# Minibinder interface review: N-acylglucosamine 2-epimerase

The target is N-acylglucosamine 2-epimerase from Callorhinchus milii.

Target sequence: CVSHRGFFTCLSQDGSCYDDLKYIWLQGRQVWTYCHLYRNVERFHTPEILNAAIKGGAFLLSHARVSPGSRKCAFVVRRGGAAVKVQRSMFSECFYVLAMDELWRVTGEERYKVRERD

Starting minibinder: SHNPLLKYLPTATEEDWNKLRKVALDFLKLLIAAMKIIIDRYEGIEEAGGPDGLSENERKQLAALKAAKKWLEDNIGKIDIDAVVEMLLEH

In silico complex, binder last:
């Protein structure tokens, strides 16, 4: 069973930086966080935060989906984008959508617009 | 690697912290919603059954996810929200 500290450790450990590995759901969380802070907290309404969100978004657009027409995302990719693990669970897809929705809200750019059916 | 969000913490005012706490609560609510979507999908696969039902590993993942979601729902008002803020800003 998950304890208070164990719950946060579990979330952090799954997303911890390993030298070559990027977990897609945590990349999505990071983009979501940057966008949400940029929109809602004046101290974080800076070009640095916006640019970091856009860079994360570009990574997700280029590498998160297993193929260009697929809704399916990888669970883990290498730093250069090559898929390492794909799972049936939808964590990657959920956080991909959350990240794209926030990027759409922040930038207005159509490339981030996600339809509900996606 | 470099984390640009951490440079803002030393100068954060109480008003800044109140806004960060709201962001962290928004995240936890979204996490619960994501957990529900995933649980509902796995339960749908399990209910349909047959040769394409859940593997043993997937059944263990489902049980763990349901326990985590219930714990989070039961404890969201008692969580150290400042710790959640720090977690979000670290990554």
């Amino acid at each position: 069973c998950v304890s208070h500290r164990g719950f946060f450790t579990c979330l952090s450990q799954d997303g911890s930086c390993y030298d070559d590995l990027k977990y897609i759901w945590l990349q999505g969380r990071q983009v979501w966080t940057y966008c949400h802070l940029y929109r809602n907290v004046e101290r974080f309404h800076t070009p640095e935060i916006l640019n970091a969100a856009i860079k994360g978004g570009a990574f997700l657009l280029s590498h998160a989906r297993v193929s260009p027409g697929s809704r399916k995302c990888a669970f883990v990719v290498r730093r250069g984008g090559a898929a390492v693990k794909v799972q049936r669970s939808m964590f990657s897809e959920c956080f991909y959508v959350l990240a794209m929705d926030e990027l759409w809200r922040v930038t207005g750019e159509e490339r981030y617009k996600v339809r509900e059916r996606d | 690697s470099h984390n640009p969000l951490l440079k803002y913490l030393p100068t954060a005012t109480e008003e800044d912290w109140n806004k960060l706490r709201k962001v962290a609560l928004d995240f936890l609510k979204l996490l619960i919603a994501a957990m529900k979507i995933i649980i509902d999908r796995y339960e749908g696969i399990e209910e349909a059954g047959g040769p394409d039902g859940l593997s043993e590993n997937e059944r263990k993942q489902l049980a763990a996810l349901k326990a985590a979601k219930k714990w989070l729902e039961d404890n969201i008002g008692k969580i150290d929200i400042d710790a959640v803020v720090e977690m979000l800003l670290e990554h």

All structures and outcomes here are computed, with a model's assessment of the interface standing in for laboratory measurement.

## Helix 1 beside the target's V41 and F44

The first trial is K19->Y, at a helix 1 lysine that rests against the target's V41. Taken alone, this variant may well bind less tightly than the starting design, the prediction suggests. The tyrosine still meets V41, and the binder gains contacts with the target's L37, F8 and F91, so the contacts do not explain the decline. The starting design remains the running best.

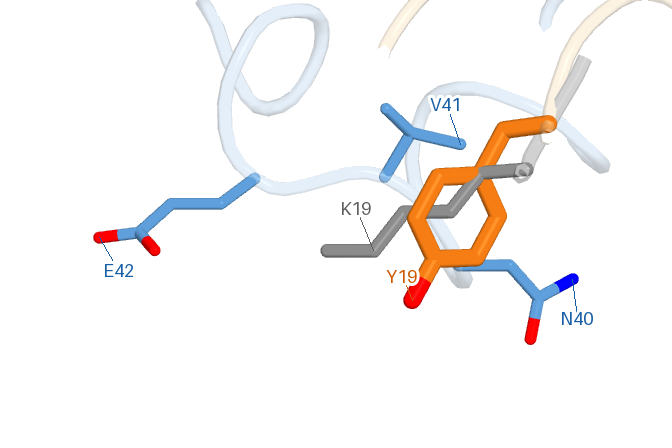
K19->Y near the target's N40, V41 and E42, with the old side chain gray, the new one orange and target residues blue. In every panel, a dashed line is a polar contact in that particular model; a bond that most other predictions lack is treated as absent in the text.

Next is L20->I, where the binder's leucine lies against the target's F44. Were the binder to take on this mutation, the predicted result would be an improvement in binding. Isoleucine keeps F44 and also reaches the target's V41, while the binder's K7 meets the target's E48 and its Y8 settles against T46 and I49. Branching closer to the backbone may suit this hydrophobic patch better. L20->I joins the running best.

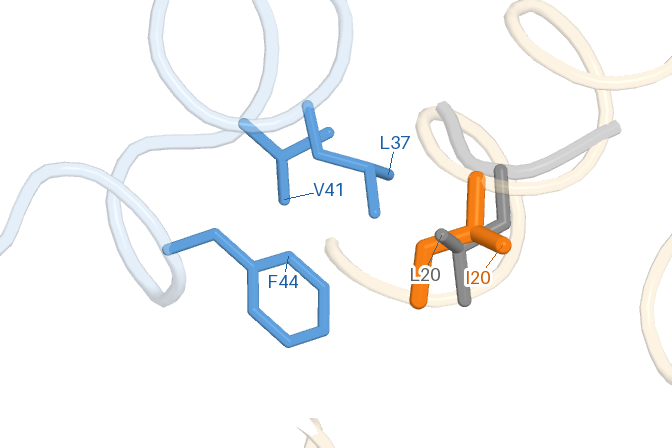
L20->I with the target's L37, V41 and F44.

## Helix 3 and the terminal loops

E86->R + L89->V alters helix 3, where E86 has no lasting contact with the target and L89 only grazes the target's L37. Predicted binding after this pair is stronger. Neither new side chain holds on to the target. The binder's I79 gains the target's F7, while its Y8 and T11 give up contacts around R43 and T46. The benefit may be indirect, and neither mutation can be credited separately. Both are carried forward.

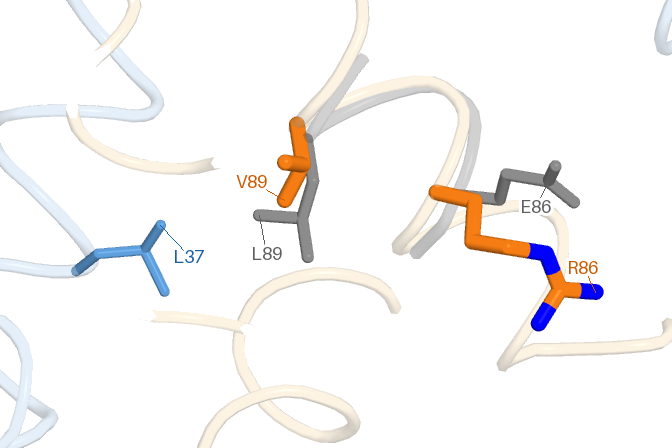
L89->V and E86->R, with the target's L37.

In P4->L + M87->A, the binder's proline starts against the target's Y34, E48, I49 and A52, and its methionine against L11 and R29. The variant is predicted to bind less strongly than the running best. Leucine retains only E48 and I49, alanine only L11, and the binder's L5 and I20 lose the target's I49 and V41, respectively. Thinner packing plausibly outweighs the hydrogen bonds that the binder's Y8 and T11 recover, though either mutation could be responsible. The pair is dropped.

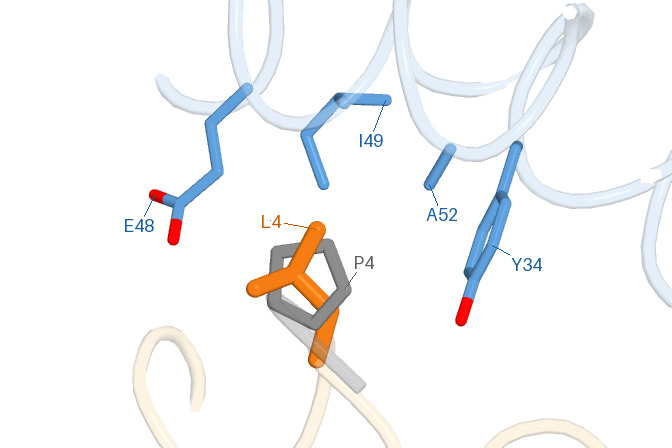
P4->L with the target's Y34, E48, I49 and A52.

H91->N replaces the binder's terminal histidine, which brushes the target's R29 and Q30. The substitution is computed to be about neutral for affinity. Asparagine makes the same faint contacts, suggesting that little depends on the histidine ring. The running best is unchanged.

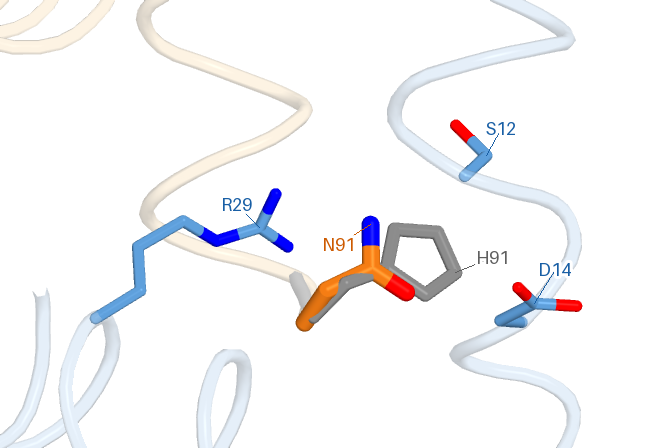
H91->N with the target's S12, D14 and R29.

L5->F + A12->G changes the N-terminal loop. The binder's L5 nestles among the target's Y34, L37, F44 and I49, and its A12 lightly touches R43. By the prediction, this variant may well bind less tightly than the running best. Phenylalanine trades L37 and F44 for E48 and A52, the binder's P4 loses Y34 and I49, and glycine lets go of R43. The ring may crowd the proline, or glycine may loosen the loop; the trial cannot separate these effects. Neither mutation is kept.

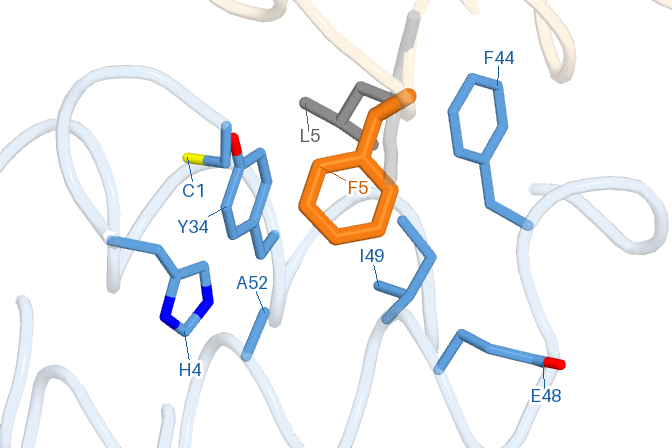
L5->F with the target's C1, H4, Y34, F44, E48, I49 and A52.

## Around the target's R88, F7 and F95

I45->L concerns a helix 1 residue that leans on the target's R88. Were the binder to adopt it, the expected result would be essentially no change in binding. Leucine only skims R88, so close packing here probably contributes little. The running best keeps isoleucine.

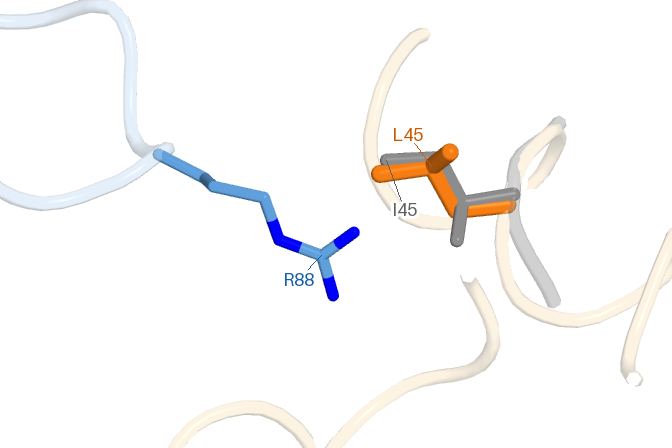
I45->L with the target's R88.

L72->K puts a charge into helix 2, in place of a leucine touching the target's F7. Modelled binding afterward is about the same. Lysine just grazes the target's F8, and the binder's W71 loses its contacts with V2 and H4, including a hydrogen bond. This edge of the interface seems forgiving, but the mutation is not adopted.

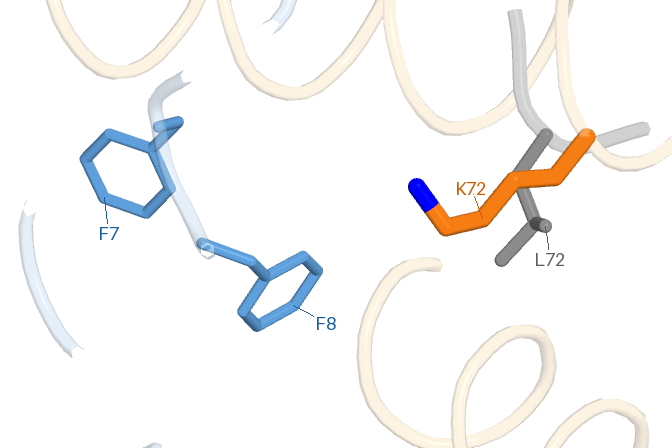
L72->K with the target's F7 and F8.

F27->V shrinks a helix 1 residue that lies against the target's R29, W32 and F95. The variant is predicted to bind far less strongly than the running best. Valine keeps R29 and W32 but falls short of F95, and the binder's V23 slips off W32. Although the binder's A34 picks up F95, a small side chain probably cannot fill the space that the ring occupies among the target's aromatics. Phenylalanine stays.

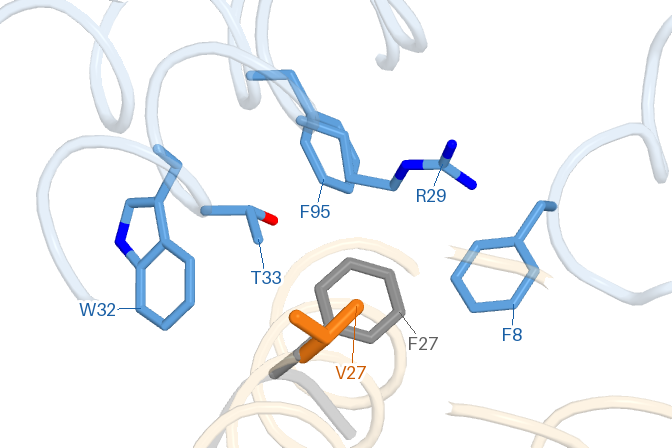
F27->V with the target's F8, R29, W32, T33 and F95.

## Polar contacts at the rim

In K7->N + G53->E, the binder's K7 starts in a salt bridge with the target's E48, and G53 has a backbone hydrogen bond to the target's R88. The pair is predicted to be roughly neutral for affinity. Asparagine keeps only slight contact with E48, while glutamate preserves the backbone bond, which needs no particular side chain. The salt bridge may be worth little, as is common where water competes for the charges. The running best stands.

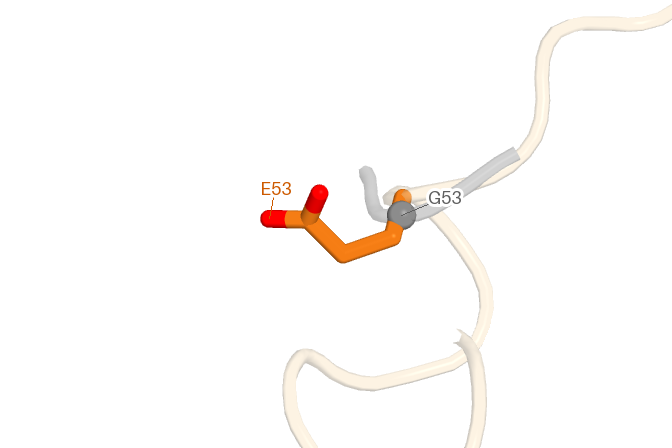
G53->E, with no target residue close enough to be drawn.

K7->Y + W71->T changes the same lysine, along with a binder tryptophan that covers the target's V2, S3, H4 and F7 and hydrogen-bonds to the V2 backbone. As modelled, this variant may well bind about as tightly as the running best. Neither replacement stays in contact with the target, and the binder's helix 3 and preceding loop also lose some packing. Both original residues appear dispensable despite their contacts. The pair is not carried forward.

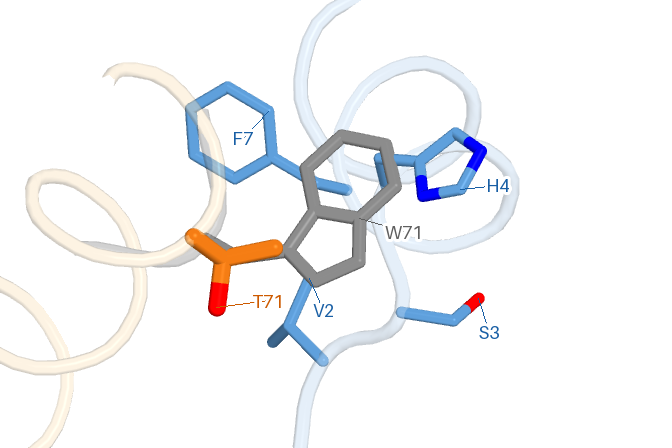
W71->T with the target's V2, S3, H4 and F7.

## The middle of helix 1

L9->F + L31->N pairs a binder loop residue that grazes the target's F44 with a helix 1 residue seated against the target's L11. Were the binder to take on both, the predicted result would be a large loss of binding. Phenylalanine makes fuller contact with F44, but asparagine only brushes L11 and F95. The binder's F27 loses F95, and its I79 and A83 lose the target's F8. A polar amide in hydrophobic surroundings is a likely cause, although L31->N is not tested alone. Both mutations are discarded.

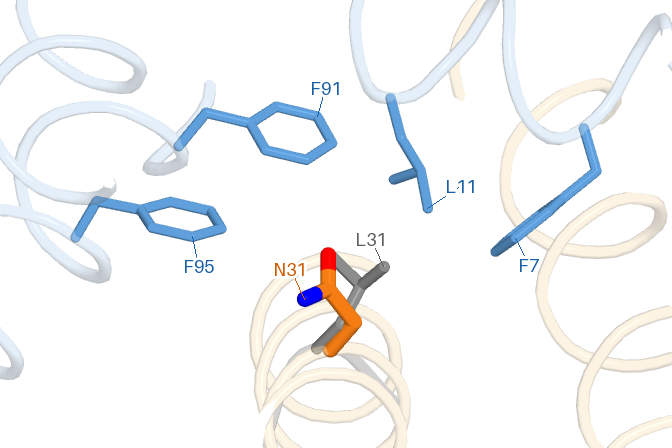
L31->N with the target's F7, L11, F91 and F95.

L30->N replaces the neighboring binder leucine, which touches the target's W32 and L98. Computed binding after this mutation is stronger. Asparagine keeps only W32, and the binder sits differently on the target. Its Y8 gains packing and a backbone hydrogen bond with R43, plus a hydrogen bond to T46, while its I20, I37 and I38 lose V41, C94 and F91, respectively. The gain may come from the overall repositioning, since similar Y8 bonds also appear in variants that fare worse. L30->N enters the running best.

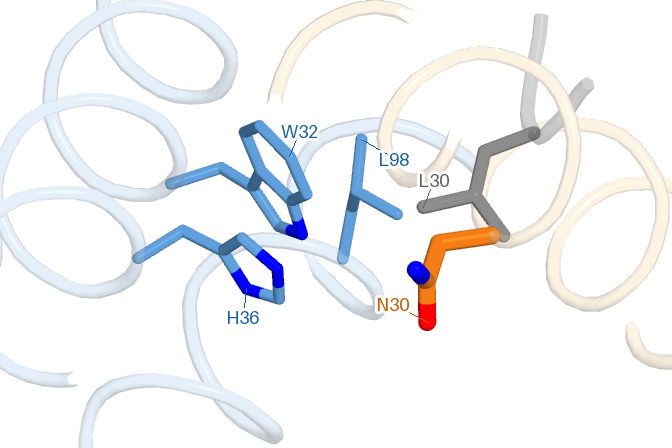
L30->N with the target's W32, H36 and L98.

N30->V changes that asparagine, now resting on the target's W32. The variant is expected to bind less strongly than the running best. Valine regains the target's L98, and the binder moves again, recovering V41 and C94 but losing the recent Y8 contacts. Leucine and valine both reach L98 and both trail asparagine, so a hydrophobic residue here may hold the binder in a less favorable position. Asparagine is retained.

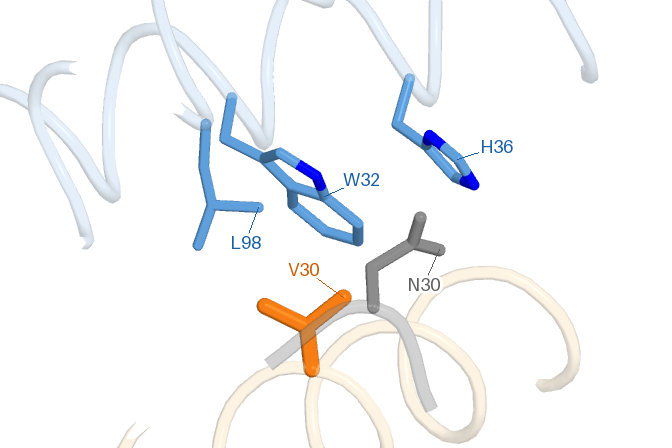
N30->V with the target's W32, H36 and L98.

## The terminal loops and helix 2

P4->K replaces the binder proline, now against the target's Y34, E48 and I49. The substitution is predicted to leave affinity about level. Lysine touches only Y34, and the binder's L5 loses I49, but a backbone hydrogen bond to Y34 appears. Unlike proline, lysine has a backbone NH to donate, and the new bond may offset the lost packing. The running best is unchanged.

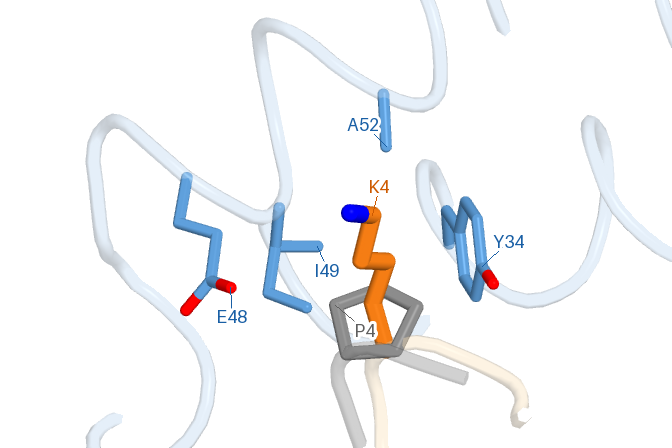
P4->K with the target's Y34, E48, I49 and A52.

P4->L + H91->N alters that same proline and the terminal histidine, now in faint contact with the target's D14, G15, R29 and Q30. This variant may well bind as tightly as the running best, according to the prediction. Leucine keeps the proline's partners and adds a backbone hydrogen bond to Y34. Asparagine meets D14 and bonds to G15 backbone to backbone, while the binder's L5 loses I49 and its Y8 loses packing with R43. Tolerance of leucine here hints that M87->A caused the earlier decline, although the background differs. The pair is not kept.

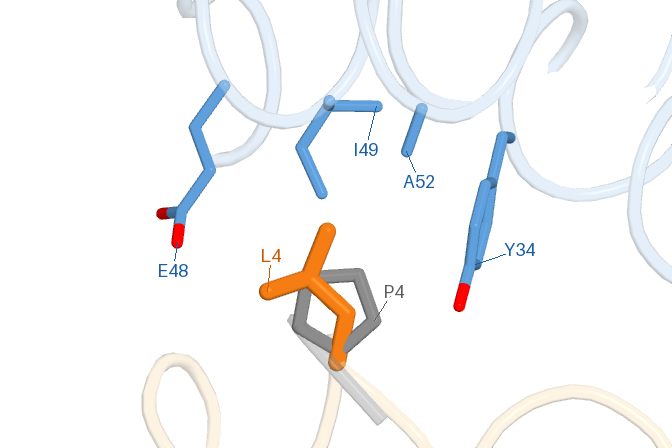
P4->L with the target's Y34, E48, I49 and A52.

A68->L enlarges a helix 2 residue touching the target's F7. Were the binder to take it on, the modelled result would be no real change in binding. Leucine meets F7 without finding another partner, so the extra bulk seems to fit but add little. Alanine stays.

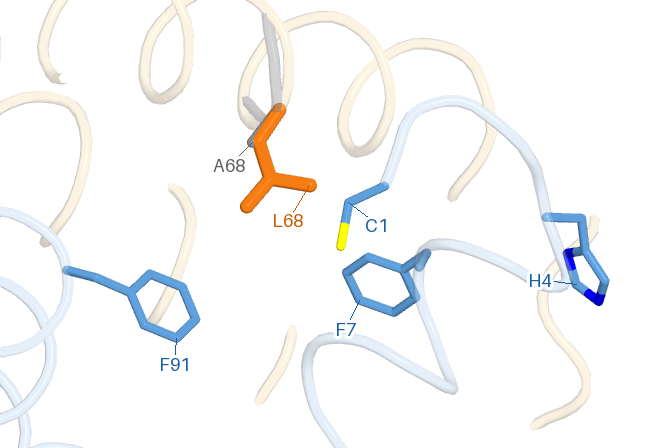
A68->L with the target's C1, H4, F7 and F91.

## The resulting interface

The overall best design carries L20->I + L30->N + E86->R + L89->V. It is predicted to bind far better than the start, and its interface is modelled with confidence.

Final sequence: SHNPLLKYLPTATEEDWNKIRKVALDFLKNLIAAMKIIIDRYEGIEEAGGPDGLSENERKQLAALKAAKKWLEDNIGKIDIDAVVRMLVEH

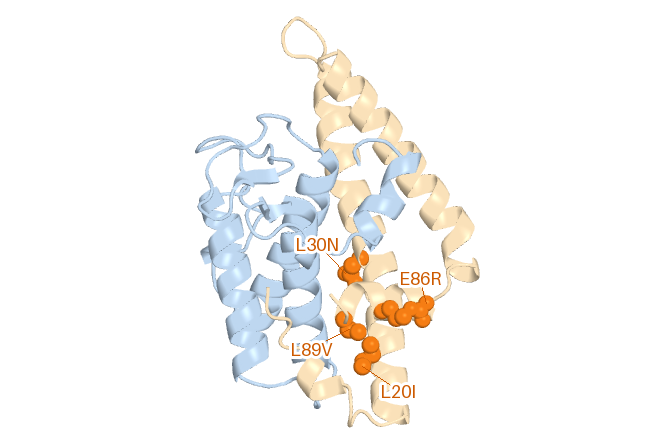
The final complex, with the target pale blue, the binder pale orange and side chains that differ from the start as orange spheres.

## What the target wants

The predictions favor a binder anchored by helix 1, with a large aromatic at position 27 against the target's R29, W32, F95 and L98. Beside it, they favor a hydrophobic residue at binder position 31, on the evidence of a paired mutation, but asparagine over leucine or valine at 30. Near the target's V41 and F44, they prefer isoleucine to leucine at binder position 20 and lysine to tyrosine at 19. R86 and V89 in the binder are favored as a pair, for unclear reasons.

Paired trials also tentatively support the binder's L5, among the target's Y34, L37, F44 and I49, and its M87, against L11 and R29. The final model has polar links from the binder's Y8, T11 and D16 to the target's R43, from D26 to H36, from R41 and Y42 to E93, and from E58 to K72 and R88, but none of these binder residues is tested by mutation.

Binder positions 4, 7, 45, 53, 68, 71, 72 and 91 appear tolerant and yield no predicted gain from the changes tried. The predictions argue most strongly against shrinking the binder's F27 and, with less certainty, against making position 31 polar. They also caution against judging a mutation by its added contacts without checking how the whole binder sits.